# Reshaping a nanobody against a bacterial four-helix bundle protein

Target sequence: MKTFRTFRLASKFYKLCRALPLKGTMRDQLLRAASSIALNLAEGRGKSSLKDQRRFFHIALGSLRECQAIFILEELEESPAYKVLDSLGAHLYRLIQNMQ

Starting nanobody sequence: QVQLVESGGGLVQSGDSLRLSCTASGRIISNADLGWYRQAPGKRRELVADIIIFDVIYYADSVKGRFTISRDNTKDTVYLQMNSLKPEDTAVYYCNAWRVSTDADYWGKGTQVTVSS

The site was largely helical, with one target segment presenting Lys2, Phe4, Arg5, Arg8, Leu9 and Lys12, and another running from Lys83 to Asn98. Both chains are numbered sequentially, without an antibody scheme. All structures and binding effects were computed, not measured.

## Leu34Ser + Ile53Met

In the nanobody's CDR1, Leu34 grazed target Arg5, while Ile53 in CDR2 packed against target Leu9. The pair was predicted to be advantageous and became the current lead. Ser34 made no steady contact, but Met53 and nanobody Asp33 gained packing against target His91, which may explain the improvement.

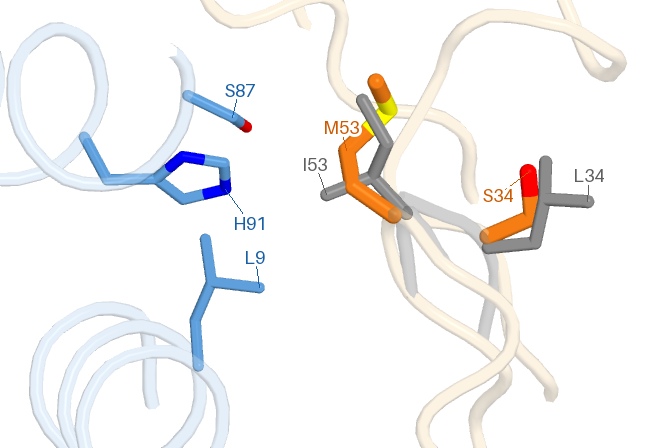
Ile53Met and Leu34Ser with target Leu9, Ser87 and His91; old side chains are gray, new ones orange and target residues blue. Here and below, any dashes link polar atoms that lie close in one sampled model; only those that persist from model to model count as bonds in the text.

## Phe54Asp + Val100Asp

Phe54 in CDR2 lay against target Lys12, Lys83, Val84 and Ser87. Val100 in CDR3 touched target Ala90 and His91, its backbone hydrogen-bonding to Arg94. Predicted binding was far weaker, with no reliable pose. Charging two hydrophobic contacts probably sacrificed packing.

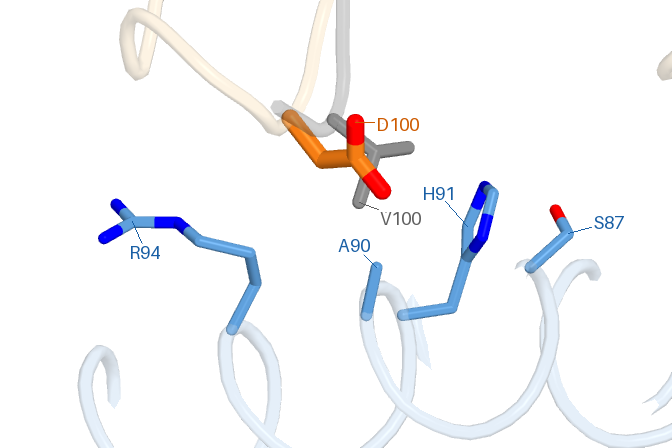
Val100Asp with target Ser87, Ala90, His91 and Arg94.

## Trp98Asp + Ser101Arg

Within CDR3, Trp98 rested on target Lys2 and Arg94, and Ser101 made a backbone hydrogen bond to Arg94. Predicted binding was stronger, making this the current lead. Asp98 formed salt bridges with both basic residues, as did nanobody Asp103 with Arg94. Arg101 paired with target Asp86 and touched Ala90, while Met53 lost its packing on His91. Charge pairing plausibly helped, though neither change was isolated.

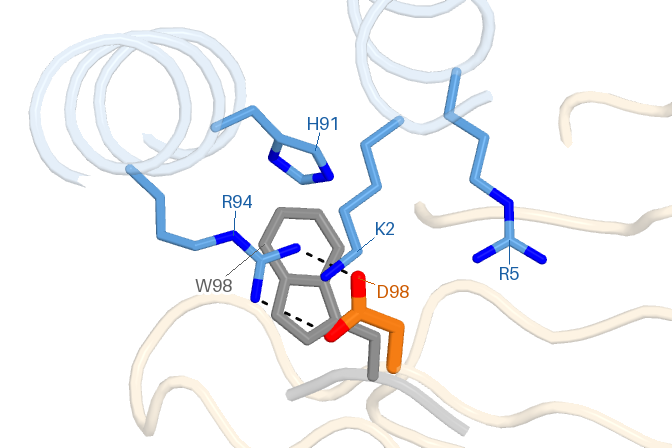
Trp98Asp with target Lys2, Arg5, His91 and Arg94.

## Phe54Asp + Arg101Thr

Phe54 now also touched target Leu9, and Arg101 paired with target Asp86. This variant was predicted to be severely damaging. Asp54 had no lasting contact, and Thr101 only brushed target Ala90. Both Asp54 variants had fared badly, suggesting that the lost ring mattered.

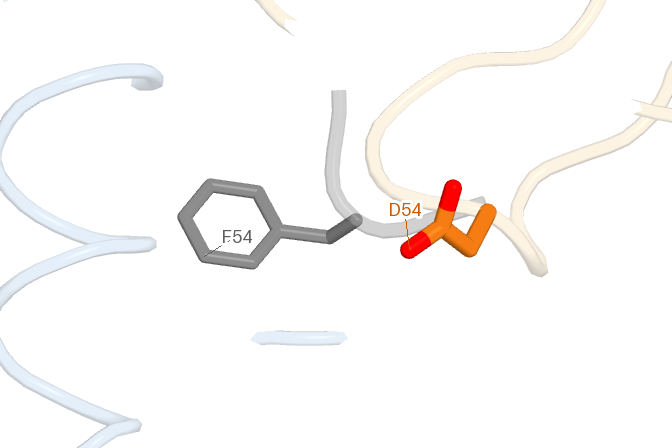
Phe54Asp, with the old binder laid onto the new pose and no target residue near enough to draw.

## Met53Asn + Tyr58Glu + Asn96Gln + Val100Trp

Met53 skimmed the target, Tyr58 in CDR2 covered target Phe4 and Arg8, Asn96 in CDR3 hydrogen-bonded to target Arg5, and Val100 touched target Ala90, His91 and Arg94. Predicted binding was much weaker, and the placement uncertain. Lost packing at 58 or crowding at 100 was possible, but the four changes could not be separated.

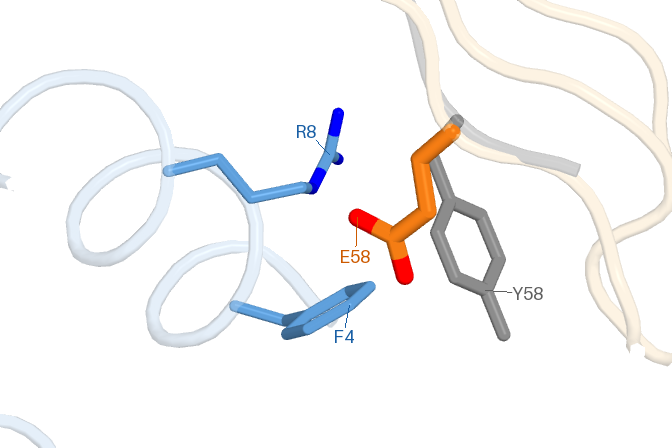
Tyr58Glu, laid onto the earlier design's pose, with target Phe4 and Arg8.

## Val56Ile + Ile57Val + Val100Ile + Asp105Asn

In CDR2, Val56 touched target Lys12 and Ile57 grazed Arg8. In CDR3, Val100 sat by target His91 and Asp105 paired with Lys2. The changes were predicted to be tolerated, leaving the current lead in place. Ile100 and Val57 kept similar contacts, and Ile56 added target Arg8 and Leu9. Asn105 lost the salt bridge and nanobody Tyr58 its packing, so gains and losses perhaps cancelled.

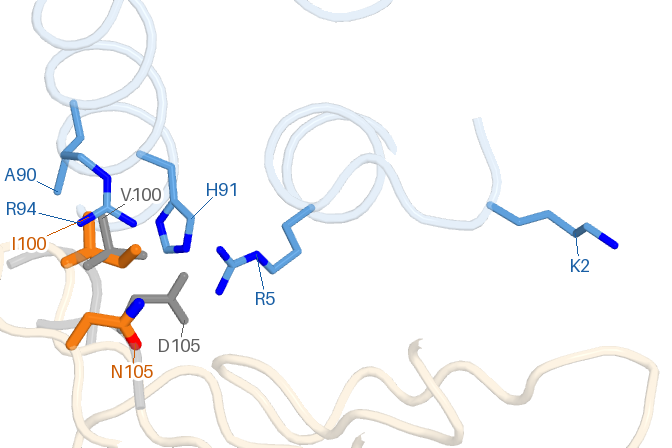
Val100Ile and Asp105Asn with target Lys2, Arg5, Ala90, His91 and Arg94.

## Asp33Gln + Val100Thr

Asp33 in CDR1 touched target Arg5 and hydrogen-bonded to His91, which Val100 also contacted. The prediction was for far weaker binding, without a dependable pose. Removing an acid beside Arg5, or making position 100 more polar, could have been responsible.

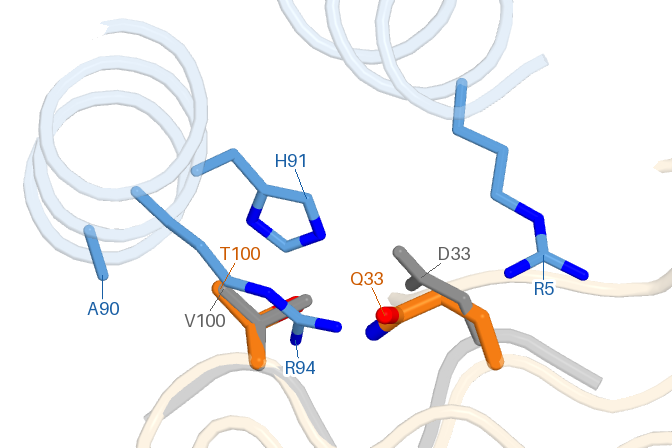
Val100Thr and Asp33Gln with target Arg5, Ala90, His91 and Arg94.

## Val100Tyr + Asp103Asn

Val100 packed against target Ala90, His91 and Arg94, while Asp103 in CDR3 paired with Arg94. Predicted binding was essentially unchanged, and the current lead stayed. Tyr100 kept the first two contacts and hydrogen-bonded to target Ser87. Asn103 hydrogen-bonded to target Arg94 and Asn98, apparently compensating for the lost salt bridge.

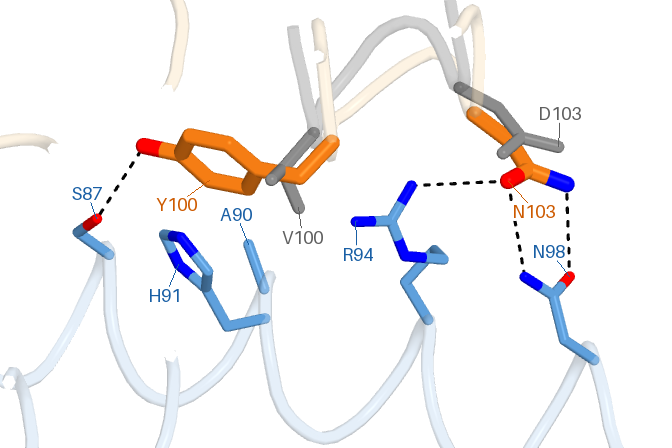
Val100Tyr and Asp103Asn with target Ser87, Ala90, His91, Arg94 and Asn98.

## Asp50Gly + Arg99Ser

Asp50 in CDR2 formed salt bridges with target Arg5 and Arg8, whereas Arg99 in CDR3 scarcely reached target Arg94. Together the changes were predicted to be highly damaging. Ser99 remained peripheral and Gly50 held no steady contact, making the two lost salt bridges the likelier cause.

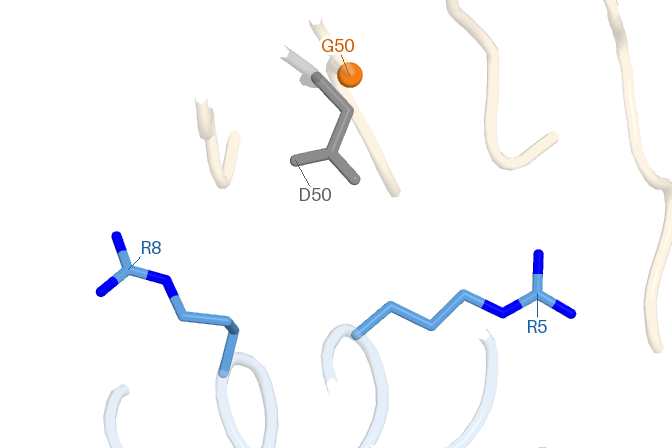
Asp50Gly with target Arg5 and Arg8.

## Ser34Glu + Val56Trp

Ser34 lay marginally against target Arg5, and Val56 packed on target Lys12. Predicted binding became much weaker. Glu34 found no stable partner. Trp56 touched target Leu9, Lys12 and Val84, while nanobody Phe54 lost Leu9 and Lys12, so the bulky ring may have displaced its neighbor.

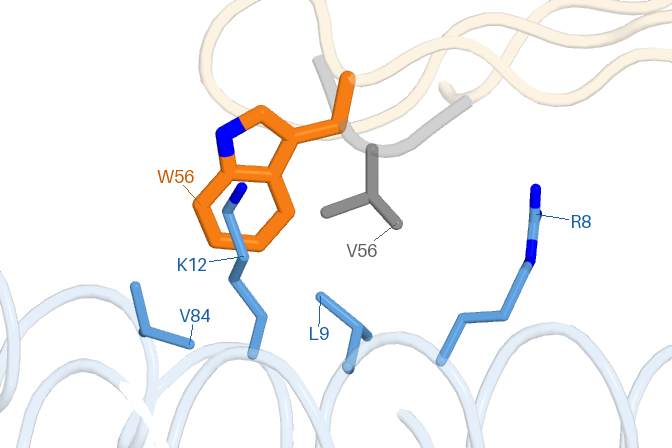
Val56Trp with target Arg8, Leu9, Lys12 and Val84.

## Asp98Tyr + Arg101Thr

Asp98 paired with target Lys2 and Arg94, and Arg101 with target Asp86. The variant was predicted to be tolerated but was not adopted. Tyr98 packed on Lys2, while the backbones of Thr101 and Val100 hydrogen-bonded to Arg94. The salt bridges therefore seemed replaceable, and Asp54 looked more responsible than Thr101 for their earlier joint result.

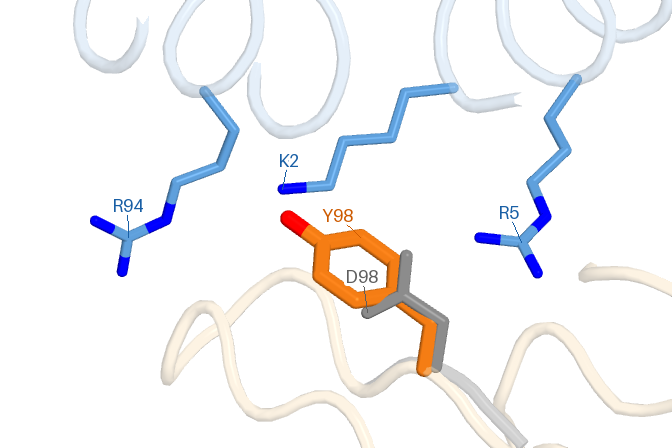
Asp98Tyr with target Lys2, Arg5 and Arg94.

## Asp50Tyr + Asp98Tyr + Arg99Glu + Arg101Phe

Asp50 engaged target Arg5 and Arg8, Asp98 target Lys2 and Arg94, and Arg101 target Asp86; Arg99 made little contact. This combination was predicted to be very damaging and gave no trustworthy pose. Since Tyr98 had just been accommodated, losing Asp50 was again a suspect, though not the only one.

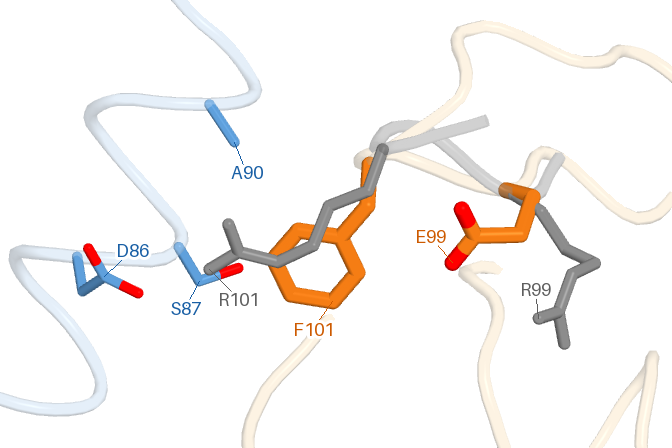
Arg101Phe and Arg99Glu, laid onto the earlier design's pose, with target Asp86, Ser87 and Ala90.

## Asp98Leu + Arg99His

Asp98 bridged target Lys2 and Arg94, the latter also brushed by Arg99. Predicted binding held roughly level, so the current lead remained. Leu98 only grazed target Lys2 and Arg5, and His99 had no persistent contact. Gains elsewhere, including nanobody Met53 against target His91, may have compensated.

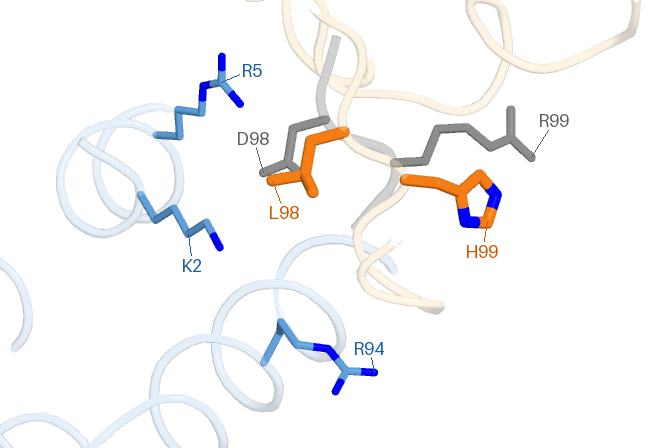
Asp98Leu and Arg99His with target Lys2, Arg5 and Arg94.

## Met53Ile + Phe54Tyr

Met53 lightly touched target Leu9, Ser87 and His91, while Phe54 filled the patch around target Val84. Predicted binding was weaker. Ile53 packed on Leu9 and His91; Tyr54 lost Leu9 but hydrogen-bonded to Ser87 and the backbone of target Lys83. These contacts did not readily explain the decline.

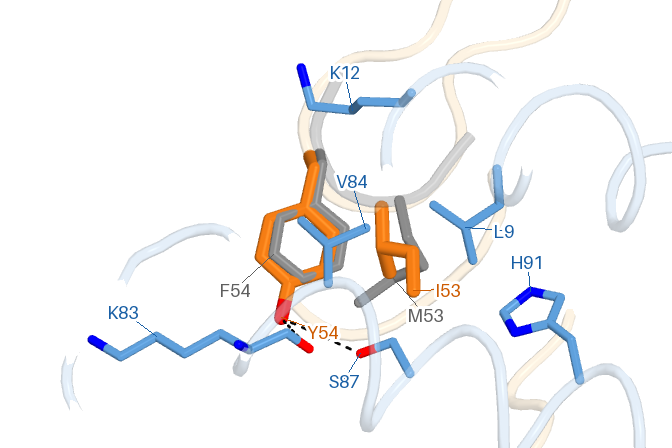
Phe54Tyr and Met53Ile with target Leu9, Lys12, Lys83, Val84, Ser87 and His91.

## Ser34Leu + Tyr58Trp + Val100Tyr + Asp103Asn

Ser34 grazed target Arg5, Tyr58 covered target Phe4 and Arg8, Val100 sat by target His91, and Asp103 paired with target Arg94. The set was predicted to be advantageous and became the current lead. Tyr100 and Asn103 repeated their earlier hydrogen bonds, and nanobody Asp98 gained a salt bridge to Arg5. Because Val100Tyr + Asp103Asn alone had been neutral, the gain probably involved Trp58, a broader ring on the same partners, or the restored Leu34, which still made little contact.

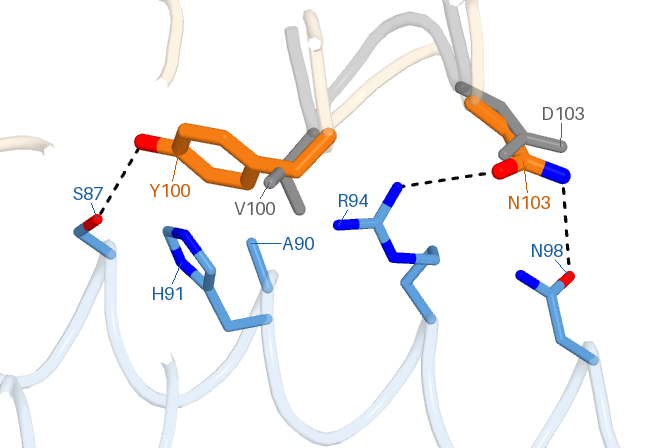
Val100Tyr and Asp103Asn with target Ser87, Ala90, His91, Arg94 and Asn98.

## Asp98Leu + Tyr100Met

Asp98 paired with target Lys2, Arg5 and Arg94; Tyr100 hydrogen-bonded to target Ser87 and packed on Ala90 and His91. Predicted binding was far weaker. Leu98 barely reached Arg5, and Met100 touched only His91 and Arg94. Leu98 had been tolerated earlier, so the cost may have come from losing Tyr100, or from greater reliance on Asp98 in this background.

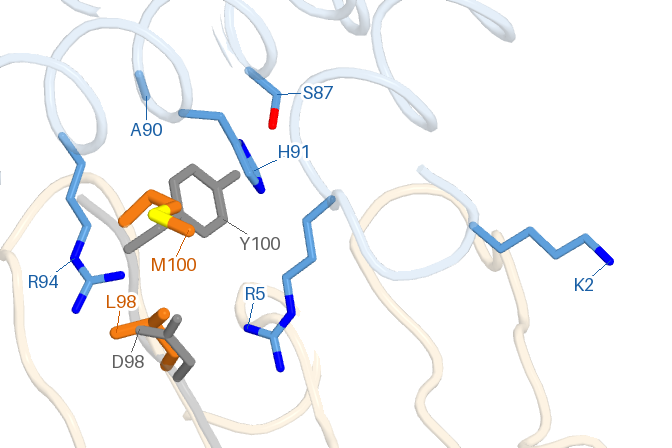
Tyr100Met and Asp98Leu with target Lys2, Arg5, Ser87, Ala90, His91 and Arg94.

## The final design and the target's preferences

The best design carried Ile53Met + Tyr58Trp + Trp98Asp + Val100Tyr + Ser101Arg + Asp103Asn. Its modelled interface was confident, and its predicted binding far stronger than at the start.

Final nanobody sequence: QVQLVESGGGLVQSGDSLRLSCTASGRIISNADLGWYRQAPGKRRELVADIIMFDVIWYADSVKGRFTISRDNTKDTVYLQMNSLKPEDTAVYYCNADRYRTNADYWGKGTQVTVSS

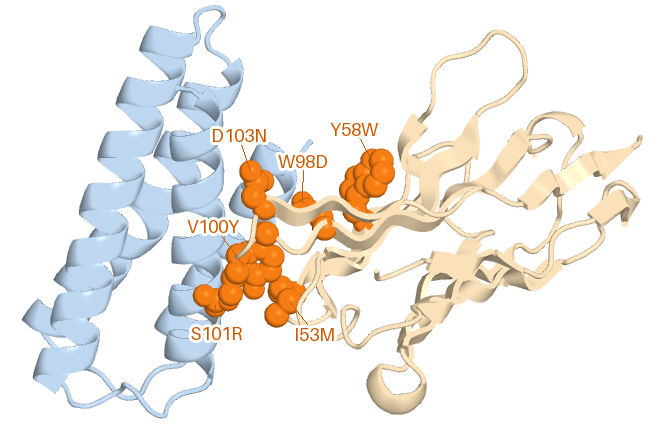
The final complex, with the target pale blue, the binder pale orange and side chains differing from the start as orange spheres.

The predictions favored acids facing the target's basic residues: nanobody Asp50 against Arg5 and Arg8, and Asp33 beside Arg5 and His91. Nanobody Asp98 and Arg101 supplied further charge pairs, although these were replaceable in some settings.

They also favored hydrophobic packing: nanobody Phe54 on the target's Val84 patch, an aromatic at 58 over target Phe4 and Arg8, and valine or isoleucine at 56. Position 100 accepted valine, isoleucine or tyrosine against target Ala90 and His91, with tyrosine accompanied by Asn103 hydrogen-bonding to target Arg94 and Asn98.

With the caveat that changes always came in groups, the predictions argued against removing nanobody Asp33 or Asp50, putting acids at 54, 58 or 100, or crowding position 56 with tryptophan.